Researcher: The surface this minibinder covers is a largely hydrophobic stretch of strands, loops and helix on a Chromobacteriaceae protein of the polyketide cyclase / dehydrase and lipid transport family.

The target sequence is: MATRSIATQIDIAASPERVWRVLTDWRRYPEWNPFIVGLHGRHEAGARLVATLRPPGGRHLTFRPRLTAFDAGALLAWRGELLVSGLLDGEHRFRLEALDDGGTRLHHGEDFSGILLPLIGGGRLERVRQGFLQMNQALKQRCEALASQAPA

The starting binder is: MNDYFEIFTEEDFTEEDLEIIRNFIKKYSLEKLQQIVEGLKEYLEKQGVDTEDPDGARIRRMKFIELIKKLLQ

Predicted starting complex, target first:
């Protein structure tokens, strides 16, 4: 079974709790998120979500992953499958690591696997990676802007 | 329903392609589909094709779909 992975990270000058609140306020994704333009569903592991993506250079894409982790302040993850499990699968993860200065290191990645993966061009996966990077920067900017607006 | 198709553009697999793949899995099995992909890879490698070349992925997809369509007839 073929596998490929995307792994990115970014340091955000905001607490894991603030990053978590922005990351899980899915109703506001259209306000800031250039890659995941819509995300809907319950905040409950096992829940079916509806996700709408806009990869760089591509059109909007909709799929229905299953939430696999919702560990407050630490891990958000979901799994999507093409048609049936094992054909072309992806597990998307956001892991928050607390930094000594009070900030957060976001680890943002996805593991792909499945029978059809050898038939997918590397340029497609690189375009998805660029979407992750765009989202990471936008999340950083929003979290840091909100932190600078905190009341005295 | 898990529809991952839209993450990989129409260039990867069209809705028609996905229906063909679905029908193949129904008639045979996922294991048989895996054998087809591996067999195609071996065939192309004997022809001197670099089956890991991302620029050739579109052609490999087209040959794959043609093969399973033929097996469905």
């Amino acid at each position: 079974m073929a596998t490929r992975s995307i792994a990115t990270q970014i340091d955000i000058a905001a607490s894991p709790e603030r990053v978590w609140r922005v990351l899980t306020d899915w109703r506001r994704y259209p306000e800031w998120n250039p890659f995941i333009v819509g995300l809907h569903g319950r905040h409950e592991a096992g829940a079916r979500l509806v996700a709408t993506l806009r990869p760089p250079g591509g059109r909007h894409l909709t799929f229905r992953p299953r939430l696999t982790a919702f560990d407050a302040g630490a891990l958000l993850a979901w799994r999507g499958e093409l048609l049936v499990s094992g054909l072309l699968d992806g597990e998307h993860r956001f892991r928050l690591e607390a930094l000594d200065d009070g900030g957060t290191r976001l680890h943002h990645g996805e593991d792909f696997s499945g029978i059809l993966l050898p038939l997918i061009g590397g340029g497609r996966l690189e375009r998805v990676r660029q979407g992750f990077l765009q989202m990471n920067q936008a999340l950083k900017q929003r979290c840091e802007a909100l932190a600078s607006q905190a009341p005295a | 329903m898990n529809d991952y198709f839209e993450i990989f553009t129409e260039e990867d697999f069209t809705e028609e392609d996905l229906e063909i793949i679905r029908n193949f899995i129904k008639k045979y099995s996922l294991e048989k589909l895996q054998q087809i992909v591996e067999g195609l890879k071996e065939y192309l490698e004997k022809q001197g094709v670099d089956t890991e070349d991302p620029d050739g992925a579109r052609i490999r997809r087209m040959k794959f779909i043609e093969l399973i369509k033929k097996l469905l007839q």

Modeller: Every structure and outcome here is a computed view of the interface, not a laboratory measurement.

Researcher: Does I7K+I25E make this a weaker binder?

Modeller: Yes, it is predicted to be far weaker. Binder Ile7, in a loop, rests against target Leu53 and Leu61, and binder Ile25, in helix 1, against target Leu87. The new design has no reliable placement, perhaps because charges suit those leucines poorly, so the starting design stays.

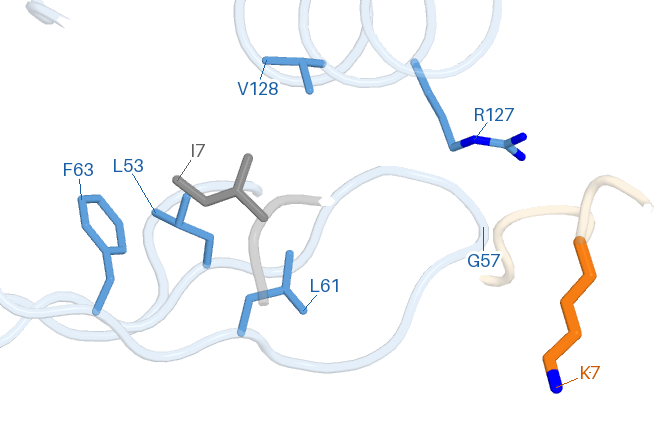
I7K near target Leu53, Leu61 and Phe63, with the old side chain gray, the new one orange and target residues blue. Here and below, any dashes link polar atoms that lie close in one sampled model; the text follows the consensus of the predictions, so the two can differ.

Researcher: How does F5L stack up against the starting design?

Modeller: Roughly level in predicted binding, so it is not kept. The binder's loop residue Phe5 only grazes target Leu82, whereas leucine nestles against target Leu82, Leu88, Asp89 and Phe112. The added contact brings no evident benefit.

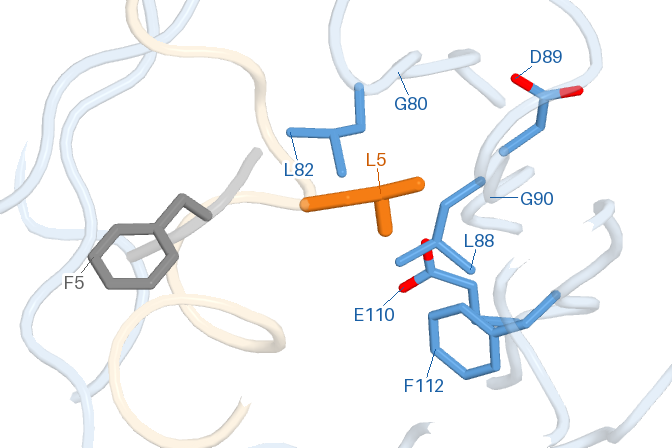
F5L among target Leu82, Leu88, Asp89 and Phe112.

Researcher: I21S: good idea or bad idea for binding?

Modeller: Bad idea; predicted binding drops sharply. Ile21 in binder helix 1 touches target Leu87, and with serine the binder finds no convincing pose. A small polar side chain probably cannot supply that hydrophobic contact.

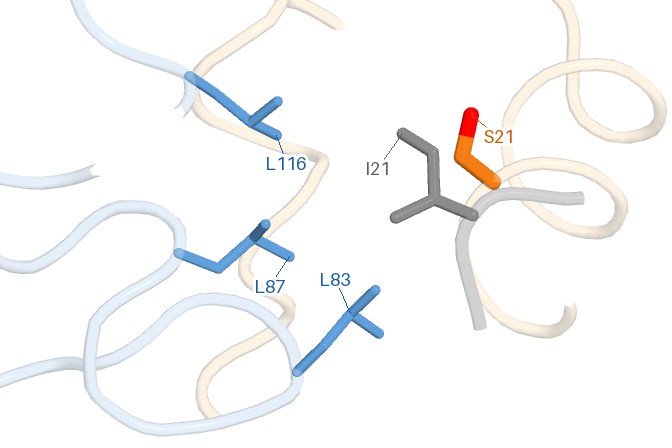
I21S beside target Leu83, Leu87 and Leu116.

Researcher: Describe how F13V+I21F binds compared with the starting design.

Modeller: Far more weakly, the prediction says, with no dependable pose. The binder's loop residue Phe13 had covered target Leu116, Leu119 and Ile120, while its Ile21 met target Leu87. Both replacements are hydrophobic, suggesting that size or shape matters at one or both positions.

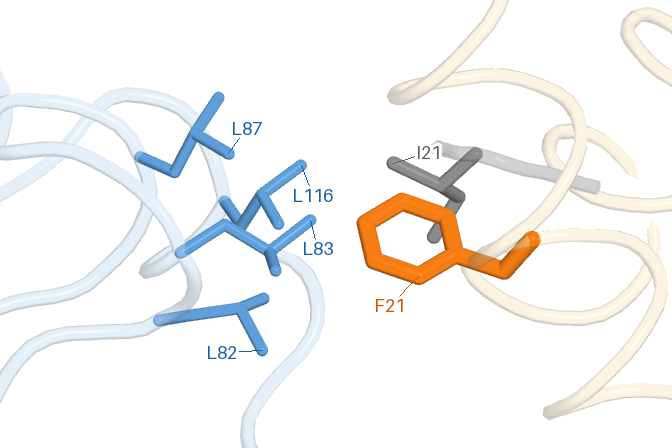
I21F near target Leu82, Leu83, Leu87 and Leu116.

Researcher: Would N2Y+E11D be expected to raise or lower binding?

Modeller: Raise it, most likely, and by a lot, making this the best design so far. In the binder's opening loop, Asn2 hydrogen-bonds to target Arg48, Glu81 and the Leu83 backbone; tyrosine instead leans on that leucine. Binder Glu11 forms a salt bridge with target Arg124, while the shorter aspartate has no lasting partner.

Binder Asp3 and Glu6 also take over from Tyr4 against target Phe63. This rearrangement may explain the gain, but neither replacement can be credited alone. Both carry forward.

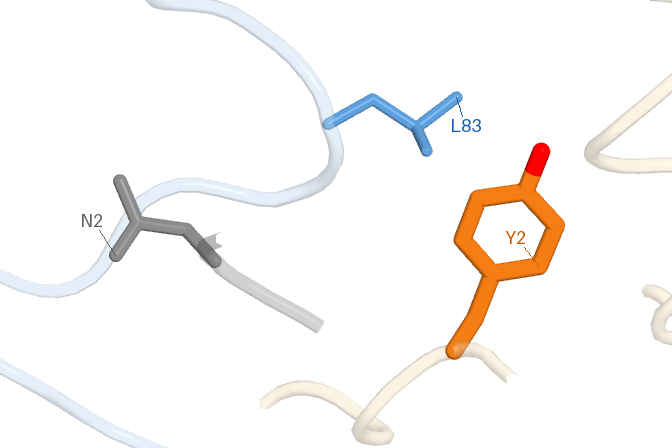
N2Y beside target Leu83.

Researcher: Can you tell me whether F64L+K69N weakens this new design?

Modeller: Yes, severely, in the prediction, leaving no trustworthy pose. In binder helix 3, Phe64 lies against target Leu116 and Leu119, while Lys69 has no consistent target contact. Losing the ring is the likelier cause, though it is not isolated here.

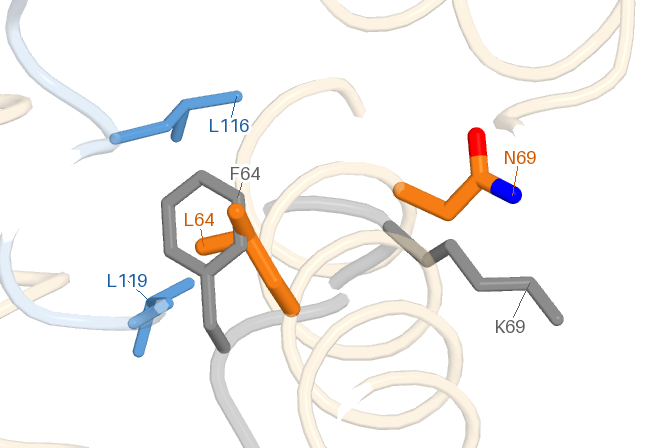
F64L+K69N with target Leu116 and Leu119.

Researcher: How does Y2N+R60F stack up against the best design so far?

Modeller: Ahead of it in predicted binding, and both replacements are kept. The binder's restored Asn2 only brushes target Leu83. In binder helix 3, Arg60 hardly reaches target Pro118 and Leu119, but phenylalanine settles onto both, plausibly a better match for their nonpolar surfaces. Binder Lys41 also gains contact with target Pro118, and binder Glu52 a backbone hydrogen bond with target Gly122. Each replacement's share is unknown.

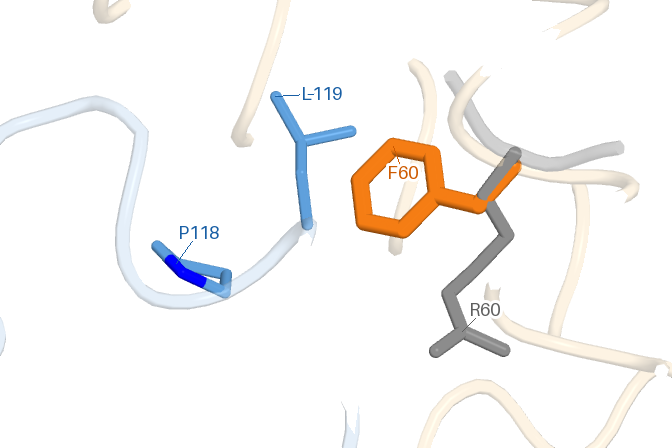
R60F beside target Pro118 and Leu119.

Researcher: Is D3W+E52Q a good or bad idea?

Modeller: Neither, really; modelled binding holds about steady, and the pair is not kept. The binder's loop residue Asp3 touches target Phe63 and pairs with target Arg64, whereas tryptophan just skims target Leu82. In a later binder loop, Gln52 loses glutamate's salt bridge to target Arg4 but keeps the backbone bond to target Gly122. Those salt bridges seem dispensable.

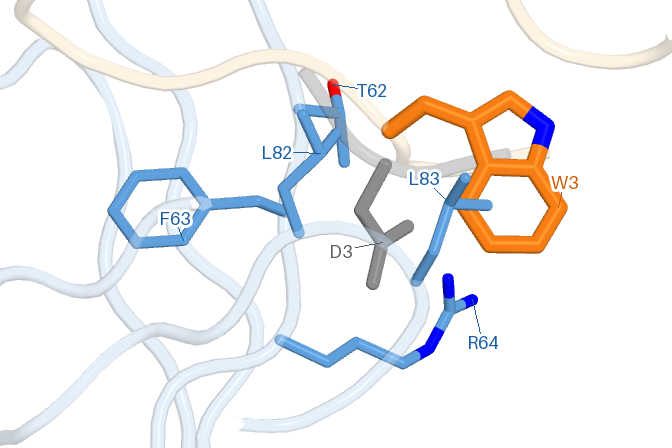
D3W near target Phe63, Arg64 and Leu82.

Researcher: Describe how F60S+F64D compares with the best design so far.

Modeller: It is predicted to bind much more weakly, without a credible pose. The two rings on binder helix 3 had covered target Leu116, Pro118 and Leu119. Serine and aspartate are probably too small and polar for that patch.

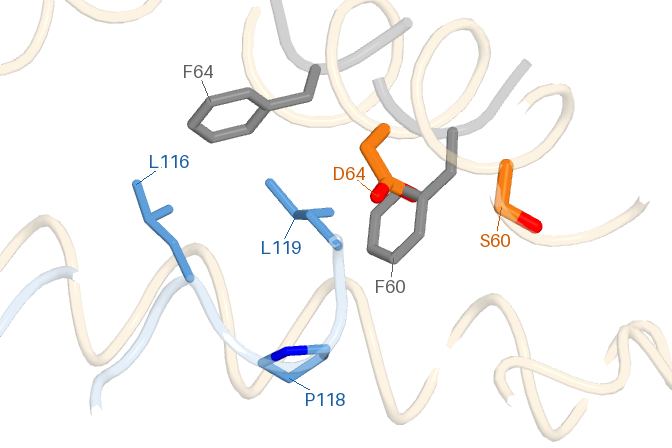
F60S+F64D with target Leu116, Pro118 and Leu119.

Researcher: On the current design, would F5L raise or lower binding?

Modeller: Raise it, according to the prediction, and this becomes the best design so far. Binder Phe5 by now sits against target Phe63, Gly80, Leu88, Asp89 and Phe112, and leucine keeps all but the last. The contacts do not explain the gain. Since the same replacement was neutral earlier, its value may depend on how the surrounding loop lies.

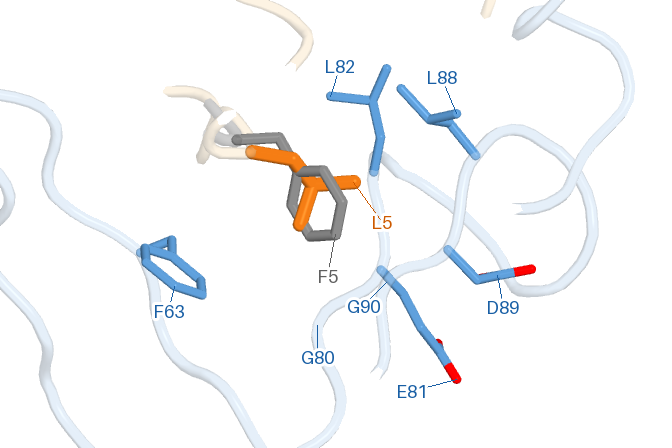
F5L among target Phe63, Gly80, Leu88 and Asp89.

Researcher: I wonder whether D12W makes the binder weaker.

Modeller: Yes, much weaker, as modelled. The binder's loop residue Asp12 forms a salt bridge with target Arg124. Tryptophan lies against target Ile120 and Arg124 but cannot pair charges, and the binder shifts. The lost charge or the added bulk could be responsible.

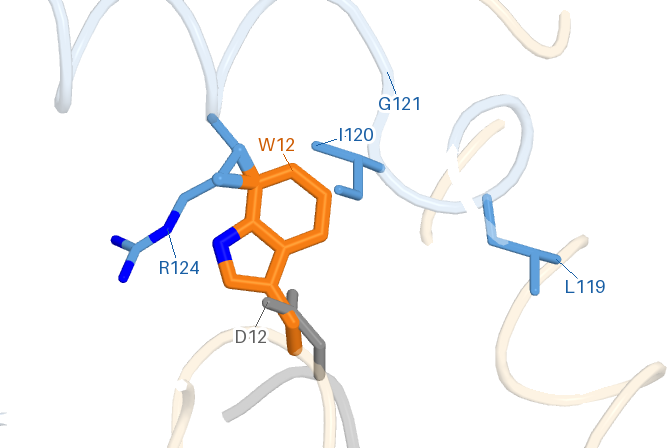
D12W beside target Ile120 and Arg124.

Researcher: Where does A57L+F60N stand against the best design so far?

Modeller: Far behind it in predicted binding. In binder helix 3, Ala57 lightly touches target Leu119, Ile120 and Gly121, and binder Phe60 covers target Pro118 and Leu119. Neither new side chain stays in contact, and binder Glu52 loses its links to target Arg4 and Gly122. The missing ring may matter, but so may the larger leucine.

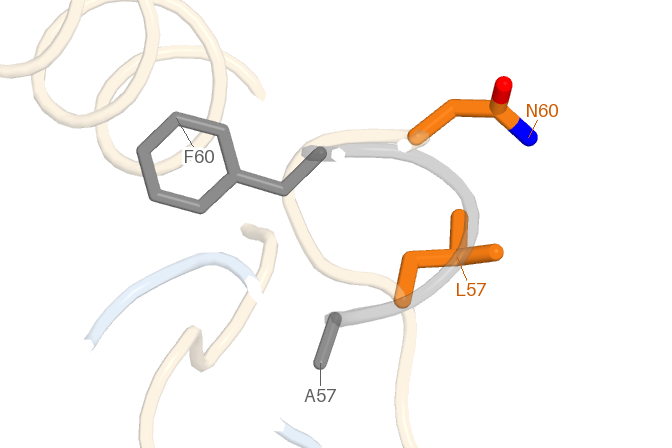
A57L+F60N, with no target residue close enough to be drawn.

Researcher: R61M: good idea or bad?

Modeller: Bad idea; computed binding falls steeply. Arg61 in binder helix 3 rests on target Leu119 and hydrogen-bonds to its backbone. Methionine meets target Leu116 instead, in a different binding pose. Its side chain cannot donate that hydrogen bond, which probably helps position the helix.

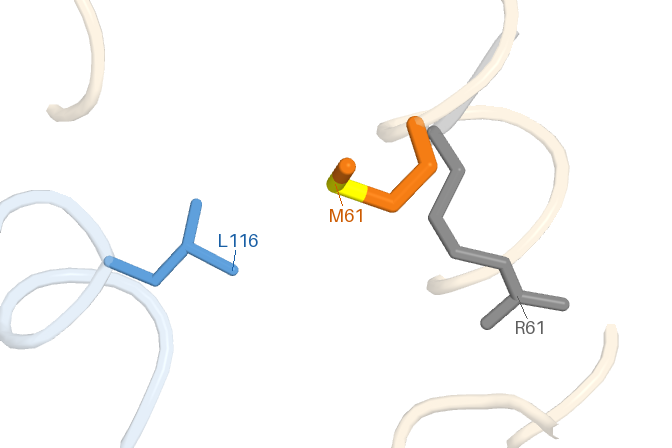
R61M beside target Leu116.

Researcher: Describe the binding of D3E+I7N relative to the best design so far.

Modeller: It is expected to be far weaker. Binder Ile7 now nestles among target Phe112, Ile120, Arg124 and Leu125, whereas asparagine meets target Leu61 in a shifted pose. At binder position 3, glutamate trades target Phe63 and Arg64 for Thr62. Losing isoleucine's hydrophobic contacts is a plausible cause.

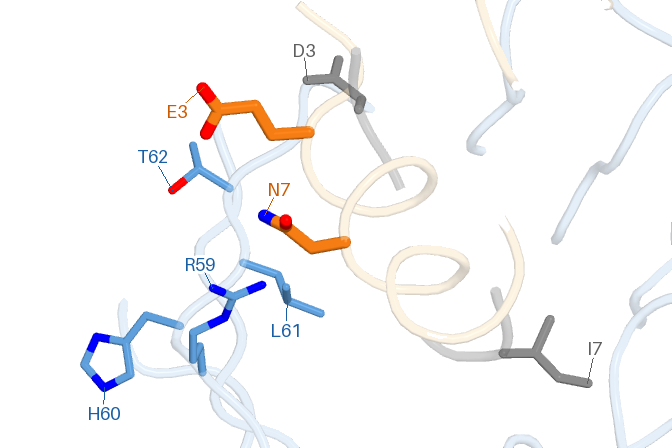
D3E+I7N near target Leu61 and Thr62.

Researcher: Should I7E+T51E raise or lower binding?

Modeller: Lower it greatly, by the prediction. Binder Glu7 keeps a backbone hydrogen bond to target Arg124 but leaves the hydrophobic cluster for target Leu61 and a salt bridge with target Arg59. The binder's loop residue Thr51 grazes target Pro118, which glutamate contacts more fully. The pose moves, and these gains apparently do not make up for the losses.

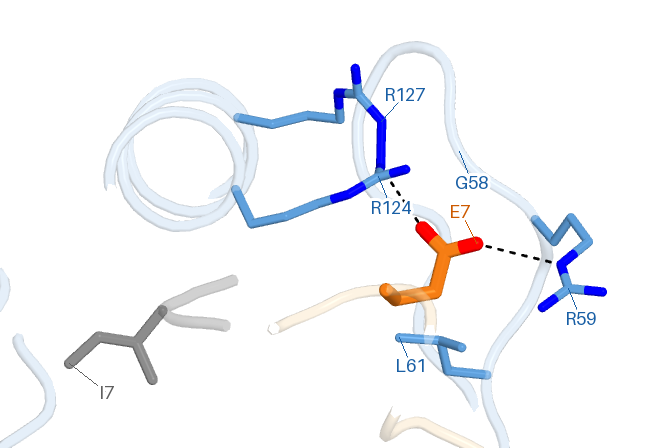
I7E near target Arg59, Leu61 and Arg124.

Researcher: Does F64I give a weaker binder?

Modeller: Yes, a far weaker one is predicted. Binder Phe64 spans target Leu116 and Leu119; isoleucine reaches only the latter, and the binder shifts. This single replacement suggests that the ring's reach matters beyond its hydrophobicity.

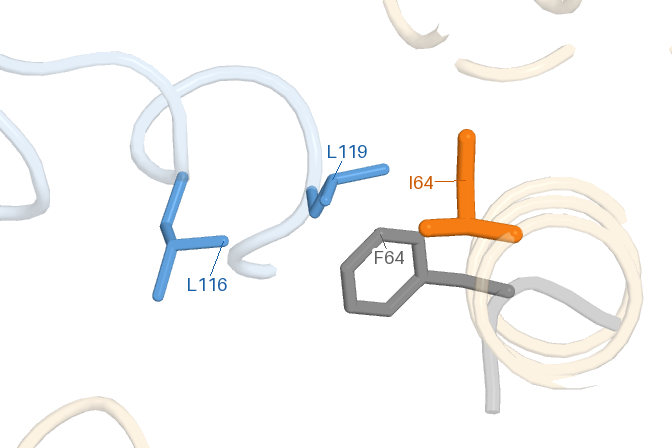
F64I beside target Leu116 and Leu119.

Researcher: How does F13Y+L33P stack up against the best design so far?

Modeller: Far behind in modelled binding, with no reliable placement. Binder Phe13 had touched target Leu119, and Leu33 in binder helix 2 had touched target Ile115. Proline probably disrupts that helix, although tyrosine's added hydroxyl could also contribute.

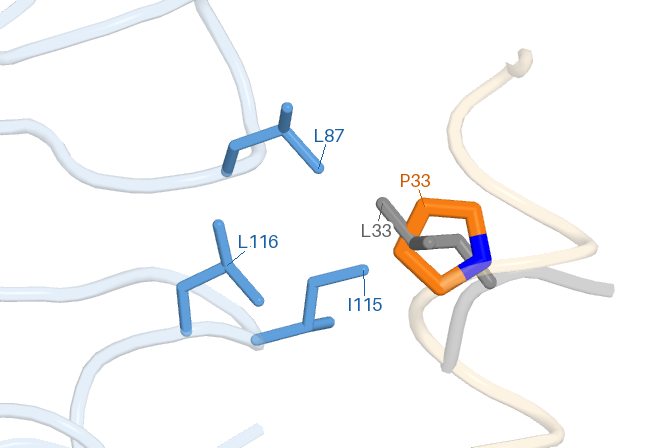
L33P near target Leu87, Ile115 and Leu116.

Researcher: And L33F, good or bad for binding?

Modeller: Bad; predicted binding drops a long way. Binder Leu33 meets target Ile115, while phenylalanine also reaches target Leu87 and Leu116. However, the pose shifts, and binder Asp3 and Glu6 lose contacts with the target's strands. The bigger ring may push the binder out of place.

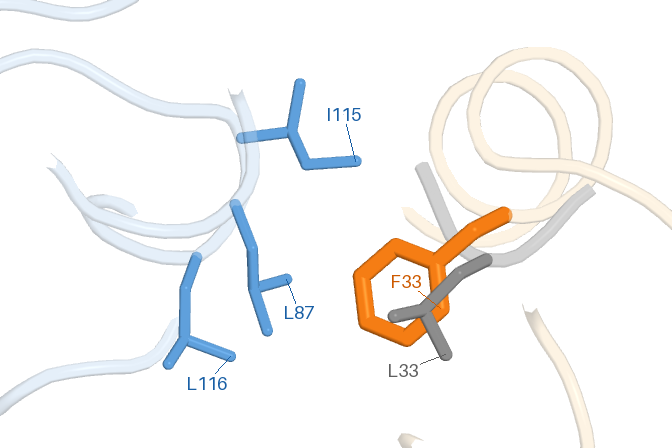
L33F with target Leu87, Ile115 and Leu116.

Researcher: Describe how F8L+F64M binds compared with the best design so far.

Modeller: Much more weakly, as computed. The binder's loop residue Phe8 contacts target Leu82, Leu88 and Ile120; leucine exchanges the first for target Phe112 and adds a backbone hydrogen bond to target Arg124. Binder Met64 keeps target Leu119 but loses Leu116, as isoleucine did, which may account for part of the drop.

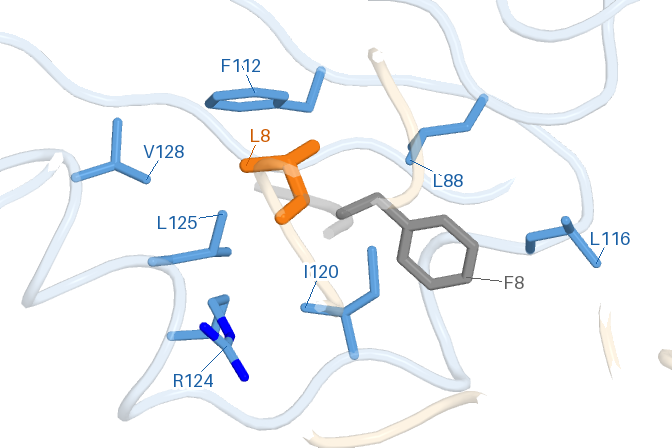
F8L among target Leu88, Phe112, Ile120 and Arg124.

Researcher: Which design is best overall?

Modeller: The one carrying F5L+E11D+R60F, with binder position 2 back at asparagine. It is predicted to bind far better than the start, with a confidently modelled interface.

Its sequence is: MNDYLEIFTEDDFTEEDLEIIRNFIKKYSLEKLQQIVEGLKEYLEKQGVDTEDPDGARIFRMKFIELIKKLLQ

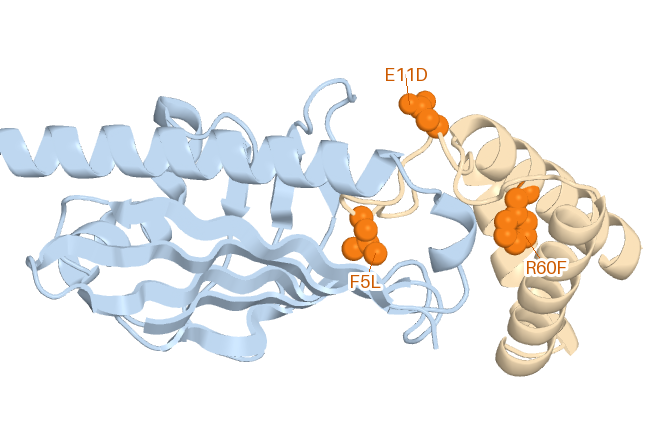
The final complex, with the target pale blue, the binder pale orange and side chains that differ from the start as orange spheres.

Researcher: What does this target want from a binder?

Modeller: The predictions favor closely fitted hydrophobic side chains. In the binder's opening loop, these are Leu5 against target Phe63 and Leu88, Ile7 against target Phe112 and Leu125, and the rings of binder Phe8 and Phe13. From the binder's helices, aliphatic Ile21 and Ile25 meet target Leu87, and binder Leu33 meets target Ile115. The binder's aromatic Phe60 and Phe64 together cover target Leu116, Pro118 and Leu119.

They also favor an acid at binder position 12 for target Arg124, and arginine at binder position 61 for the backbone of target Leu119. They disfavor polar or charged replacements at the binder's hydrophobic contacts, proline or extra bulk at its position 33, and losing the ring at its position 64, though some of this evidence comes only from paired replacements.